# Nanobody variants against an HTH HARE-type domain-containing protein

Target, an HTH HARE-type domain-containing protein: MVKSPEPSIEPGIHSSKVTERINATALELLKKHANGLRWSELVSMIMDSDPAFHPKTVNGCVWKLVEKYPDRVYKPSKGIFRLLEYK

Starting nanobody, numbered sequentially rather than by an antibody scheme: QGQLVESGGGLVQPGGSLRLSCADAGSSEGLLFMGWYRQAPGKERELVARISSRGSIGYADFVKGRFTISRDNAKSTLYLQMNSLKPEDTAMYYCAKYVYLDDGSIKAYWGQGTRVTVSA

Here is the predicted structure of the unmutated complex.
Amino acid sequence: MVKSPEPSIEPGIHSSKVTERINATALELLKKHANGLRWSELVSMIMDSDPAFHPKTVNGCVWKLVEKYPDRVYKPSKGIFRLLEYK
Amino acid sequence: QGQLVESGGGLVQPGGSLRLSCADAGSSEGLLFMGWYRQAPGKERELVARISSRGSIGYADFVKGRFTISRDNAKSTLYLQMNSLKPEDTAMYYCAKYVYLDDGSIKAYWGQGTRVTVSA
């Protein structure tokens, strides 16, 4: 389903359900890539999964992954995200 | 910097074809993706197609195989081949480039647009 670029007026209301989908996609991608993914690769791959995702929303979600999932996600090096289960 | 120039729009009959071009004079450093958006009068701007810096392609559902996005890295030019055009495709078509900045934020650059009119 294609969506127009979202207006900036109320991003928070729409982003809660969108944020959940983005985060779920991010975790699934990290599960499929045991050696981790670079920040930009992760954003790009999430965008590929749904063309309607807004780039700034995806970027914000990726930036917060370790904060939101400290028991599941870590950064083995600068700019790289990986699941703790693979550590 | 941020100089995107679209061309290739025009008047075409239903069922016709047009090829849109977007020349990008700027650097490709930090590129996340490039894409085509469109805006019909009285409507919001909507995604048509995008191609990521890694070559992954996504299309809006309404495209249904009629349009093809591509990028010529040597010429720094983004293309949209539009076939089987319908009156509802009438819109201003915009090229967009999204890049990462050093601080981790994303910036969008937009062209001025090229008009596509599909009418009998």
């Amino acid at each position: 389903m294609v969506k127009s670029p979202e207006p900036s007026i109320e991003p928070g209301i729409h982003s809660s359900k969108v944020t959940e989908r983005i985060n779920a996609t991010a975790l699934e991608l990290l599960k499929k890539h045991a050696n981790g993914l670079r920040w930009s690769e992760l954003v790009s791959m999430i965008m590929d999964s749904d063309p309607a995702f807004h780039p700034k929303t995806v970027n914000g979600c990726v930036w917060k992954l370790v904060e939101k999932y400290p028991d599941r996600v870590y950064k083995p090096s600068k700019g790289i995200f990986r699941l703790l289960e693979y550590k | 910097q941020g100089q995107l120039v679209e061309s290739g729009g025009g008047l075409v009959q239903p069922g016709g074809s047009l090829r849109l071009s977007c020349a990008d004079a700027g650097s490709s450093e930090g590129l996340l993706f490039m894409g085509w958006y469109r805006q019909a009068p009285g409507k919001e701007r909507e995604l048509v197609a995008r191609i990521s810096s890694r070559g992954s392609i996504g299309y809006a559902d309404f495209v249904k195989g009629r349009f093809t996005i591509s990028r010529d890295n040597a010429k720094s030019t983004l293309y949209l081949q539009m076939n089987s055009l319908k009156p509802e495709d009438t819109a201003m078509y915009y090229c967009a480039k999204y890049v990462y900045l050093d601080d981790g934020s994303i910036k969008a650059y937009w062209g001025q647009g090229t008009r596509v009119t599909v009418s009998a």

All structures and changes in binding described here were computed, not measured.

## R54L

Replacing R54 in the binder's CDR2 with leucine had a negative predicted effect. The arginine had formed a salt bridge with target E41, which a short, uncharged side chain cannot do. The mutant could not be placed reliably on the target, and the starting design remained the incumbent.

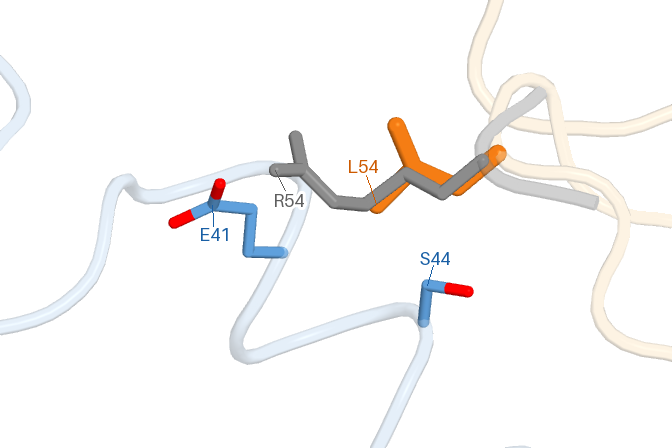
R54L near target E41 and S44, with the old side chain gray, the new one orange and target residues blue. Each close-up shows one of several predicted models, with close polar atoms joined by dashes; only those that persist from model to model count as bonds in the text.

## R50V

The predicted effect of R50V, also in CDR2, was about neutral. Arginine had rested against target M47, whereas valine met target P51 in a shifted pose, and the backbone of binder G104 gained a hydrogen bond to target W63. Gains and losses may have balanced, and the replacement was not kept.

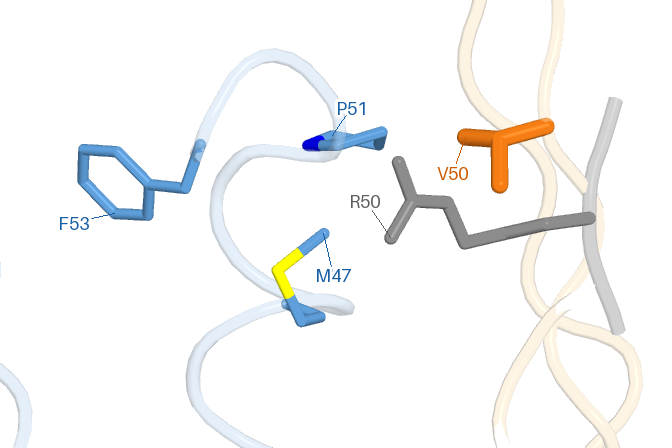
R50V with target M47, P51 and F53.

## R54K

For R54K, the predicted effect was negative. Lysine kept the charge that had paired with target E41, yet no dependable pose emerged. This suggested that arginine's reach or its branched, hydrogen-bonding tip mattered beyond charge alone.

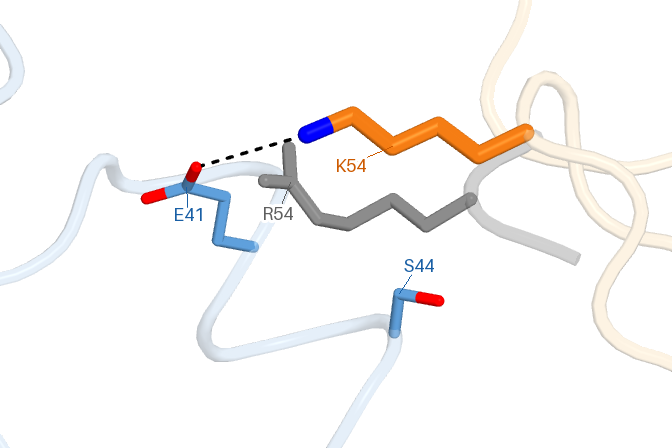
R54K with target E41 and S44.

## F33W

In CDR1, F33W had a negative predicted effect. Phenylalanine had lain against the nonpolar side chains of target M47 and P55. Tryptophan may have been too bulky for that spot, though its placement was too uncertain to show a clash.

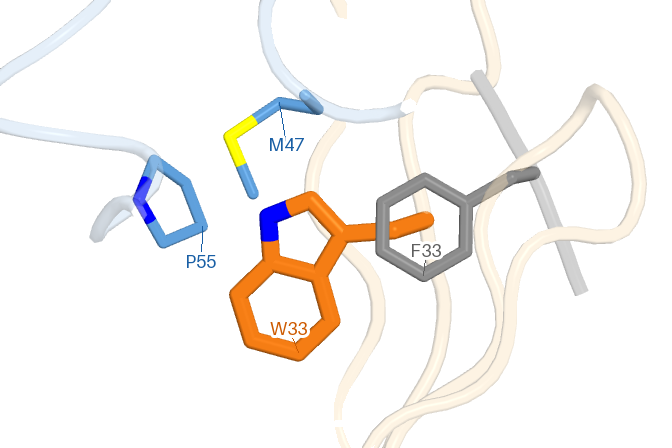
F33W beside target M47 and P55.

## I106Y

The CDR3 replacement I106Y was negative in its predicted effect. Isoleucine had fitted against target P55 and N59, and the mutant lacked a trustworthy pose. A longer, aromatic side chain with a polar tip probably suited that surface less well.

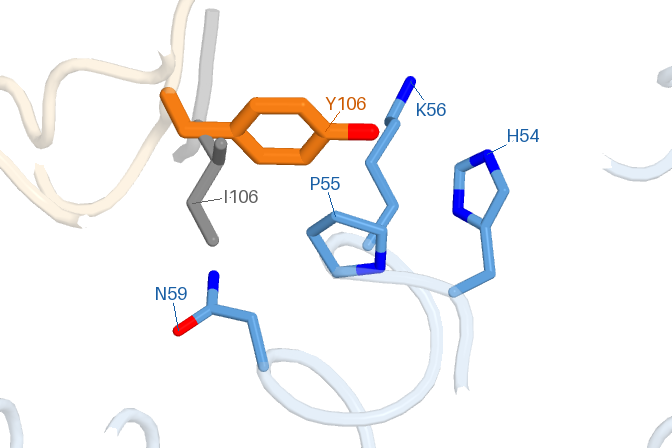
I106Y laid onto the earlier design's pose, with target H54, P55, K56 and N59.

## A108G

A108G, further along CDR3, had a large positive predicted effect and became the incumbent. Neither alanine nor glycine made lasting contact with the target, so direct contacts did not explain the gain. The pose shifted, however, and the backbone of binder G104 acquired a hydrogen bond to target W63. Glycine's flexibility may have let the loop settle more favorably. The bond was probably not the whole explanation, since it had also appeared with R50V.

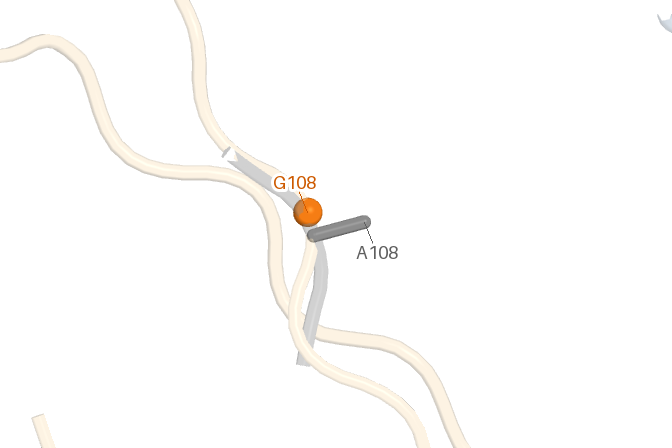
A108G, with no target residue near enough to be drawn.

## I106H

Made on the new incumbent, I106H had a strongly negative predicted effect. The CDR3 isoleucine had been leaning on target N59, and with histidine the binding pose became uncertain. As with tyrosine, a flat, more polar ring seemed a poor substitute for a branched aliphatic side chain.

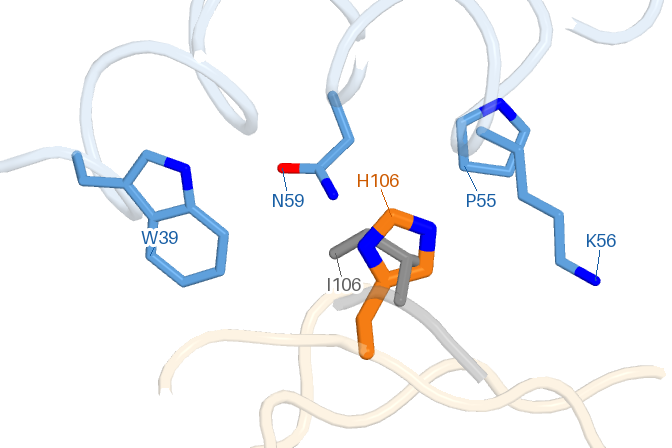
I106H laid onto the earlier design's pose, with target W39, P55, K56 and N59.

## G104L

The predicted effect of G104L in CDR3 was large and negative. Glycine's backbone had hydrogen-bonded to target N59 and W63. Leucine added nonpolar contact with target W39 and W63 and kept the bond to N59, but lost the one to W63. A close backbone approach, easiest without a side chain, appeared to be worth more than the extra packing.

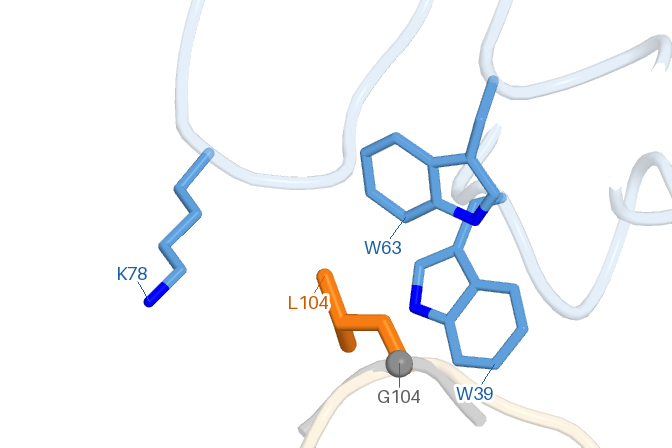
G104L with target W39, W63 and K78.

## F33V

Shrinking the CDR1 residue with F33V gave a negative predicted effect. Valine still touched target M47 but no longer reached P55. New contacts elsewhere did not compensate: binder L32 met target M47, binder I106 met target P55, and binder Y98 hydrogen-bonded to target H54. Together with F33W, this suggested that phenylalanine was about the size this patch could use.

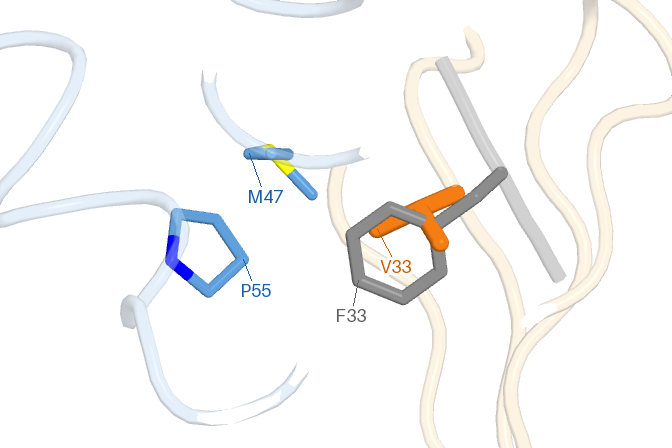
F33V beside target M47 and P55.

## R54F

R54F produced a strongly negative predicted effect. In the incumbent, this CDR2 arginine lay against target M45 rather than pairing with E41. Although phenylalanine often packs well with methionine, the mutant had no reliable pose, perhaps because the nearby acidic residues favored a flexible, charged partner.

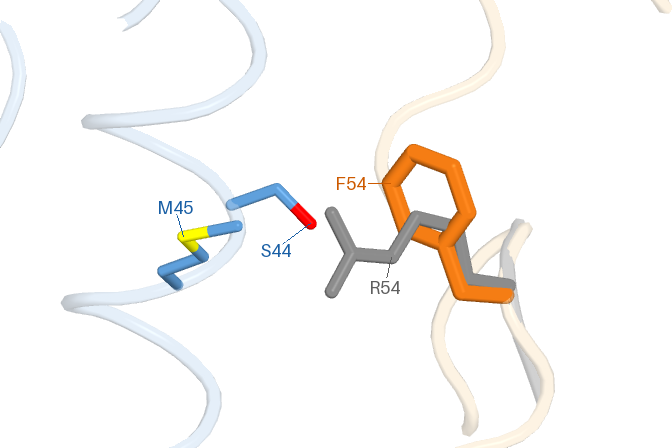
R54F laid onto the earlier design's pose, with target S44 and M45.

## S52H

A large negative predicted effect followed from S52H in CDR2. Serine had only grazed target D48, yet histidine left the complex poorly defined. The loss of so light a contact hardly explained the result, and a lack of room for the ring was one possibility.

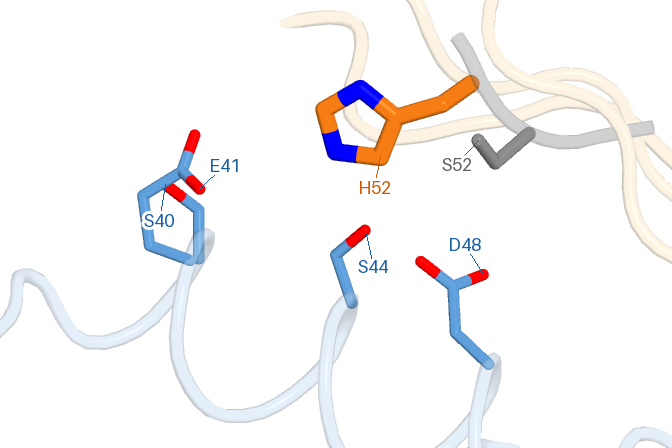
S52H with target S40, E41, S44 and D48.

## R50Q

With R50Q, the predicted effect was strongly negative. In the incumbent, this CDR2 arginine hydrogen-bonded to the backbone of target M47, D50 and P51 while resting against M47 and P51. The shorter, neutral glutamine probably could not reproduce that network, and it gave no dependable pose. Valine had been tolerated in the starting design, where arginine lacked these bonds and there may have been less to lose.

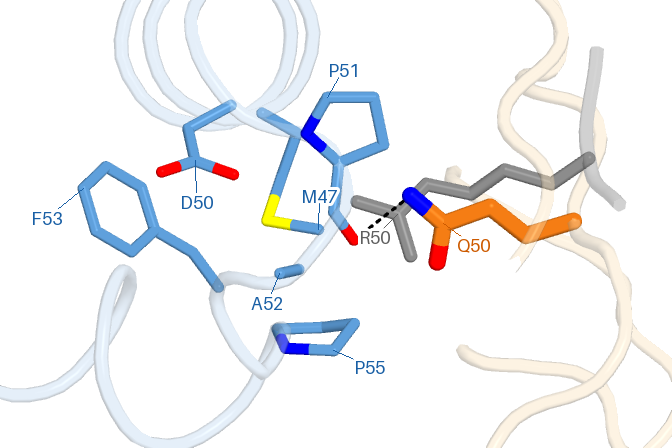
R50Q with target M47, D50, P51, A52, F53 and P55.

## R50K

The conservative replacement R50K also had a large negative predicted effect, and the mutant could not be positioned with confidence. Lysine retained the charge but lacked the flat guanidinium group that can bridge several backbone carbonyls. That geometry was a likely requirement for the bonds to target M47, D50 and P51.

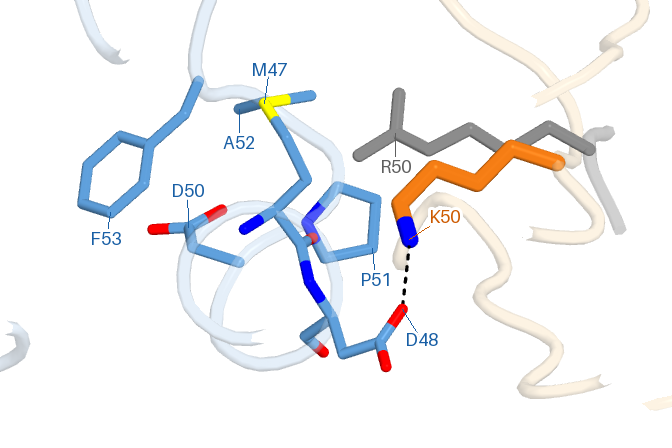
R50K with target M47, D48, D50, P51, A52 and F53.

## S56V

S56V in CDR2 had a positive predicted effect and joined A108G in the incumbent. Both serine and valine sat against target D48, so no new partner accounted for the improvement. Valine may have filled the space more fully or steadied the loop through its branched side chain.

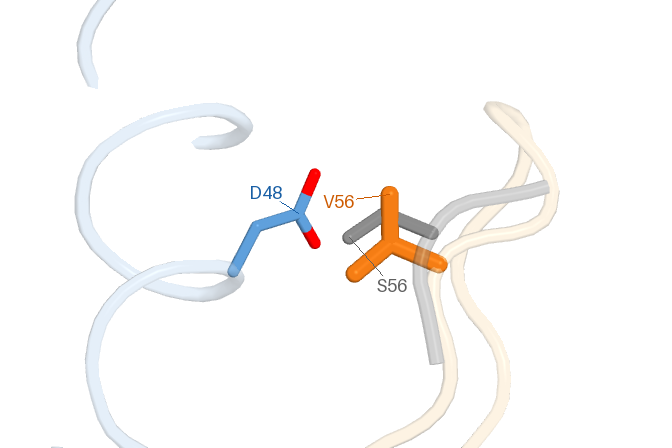
S56V beside target D48.

## R54E

Reversing a CDR2 charge with R54E gave a strongly negative predicted effect. Arginine had only brushed target S44, M45 and D48 in the incumbent, but the mutant yielded no credible pose. Repulsion from target E41 and D48 was a plausible cause, since charges act beyond direct contact, although R54K had suggested that positive charge alone was insufficient.

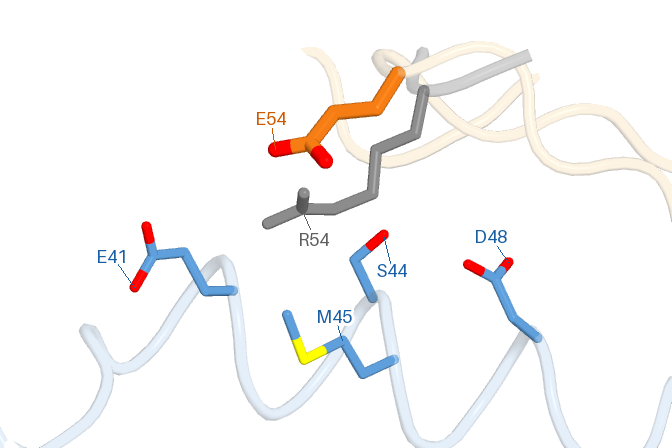
R54E with target E41, S44, M45 and D48.

## Y100F

The predicted effect of Y100F in CDR3 was positive, and the replacement was kept. Tyrosine had packed against target W39, S40 and V43 and hydrogen-bonded to the backbone of S40. Phenylalanine preserved the packing without that bond, while binder I106 regained contact with target P55. The hydroxyl may have cost more to bury than its bond returned.

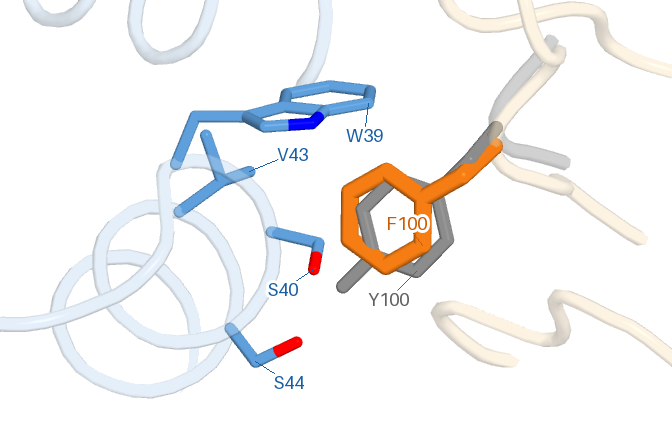
Y100F with target W39, S40, V43 and S44.

## S56V+Y100F+A108G

The last incumbent, S56V+Y100F+A108G, was the best design overall. The combined predicted effect relative to the start was large and positive, and the interface was modelled with confidence.

Final sequence: QGQLVESGGGLVQPGGSLRLSCADAGSSEGLLFMGWYRQAPGKERELVARISSRGVIGYADFVKGRFTISRDNAKSTLYLQMNSLKPEDTAMYYCAKYVFLDDGSIKGYWGQGTRVTVSA

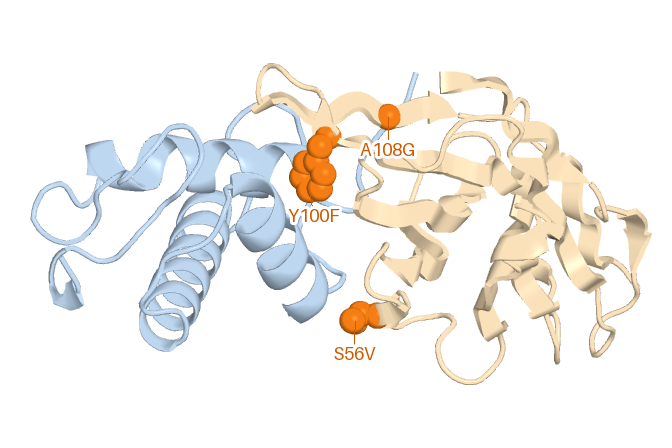
The whole final complex, with the target pale blue, the binder pale orange and side chains that differ from the start as orange spheres.

## What the predictions favored

The predictions favored closely sized nonpolar side chains against the target's helices. These were phenylalanine at binder position 33 against target M47 and P55, phenylalanine at 100 against target W39, S40 and V43, and isoleucine at 106 against target P55 and N59. Binder L32, L47 and Y98 added packing but were never varied. CDR3 did best with glycine at 104, whose backbone bonded to target N59 and W63, and at 108, away from direct contact.

In CDR2, they favored arginine at 50 to bind the backbone of target M47, D50, P51 and F53. Target D48 was finally met by a hydrogen bond from the small binder S52, a salt bridge from binder R54 and packing from binder V56.

The binder changes they disfavored were rings at 52 or 106, leucine at 104, a larger or smaller residue at 33, and every replacement tried at 54. Once R50 had engaged the target backbone, even lysine was a poor substitute there.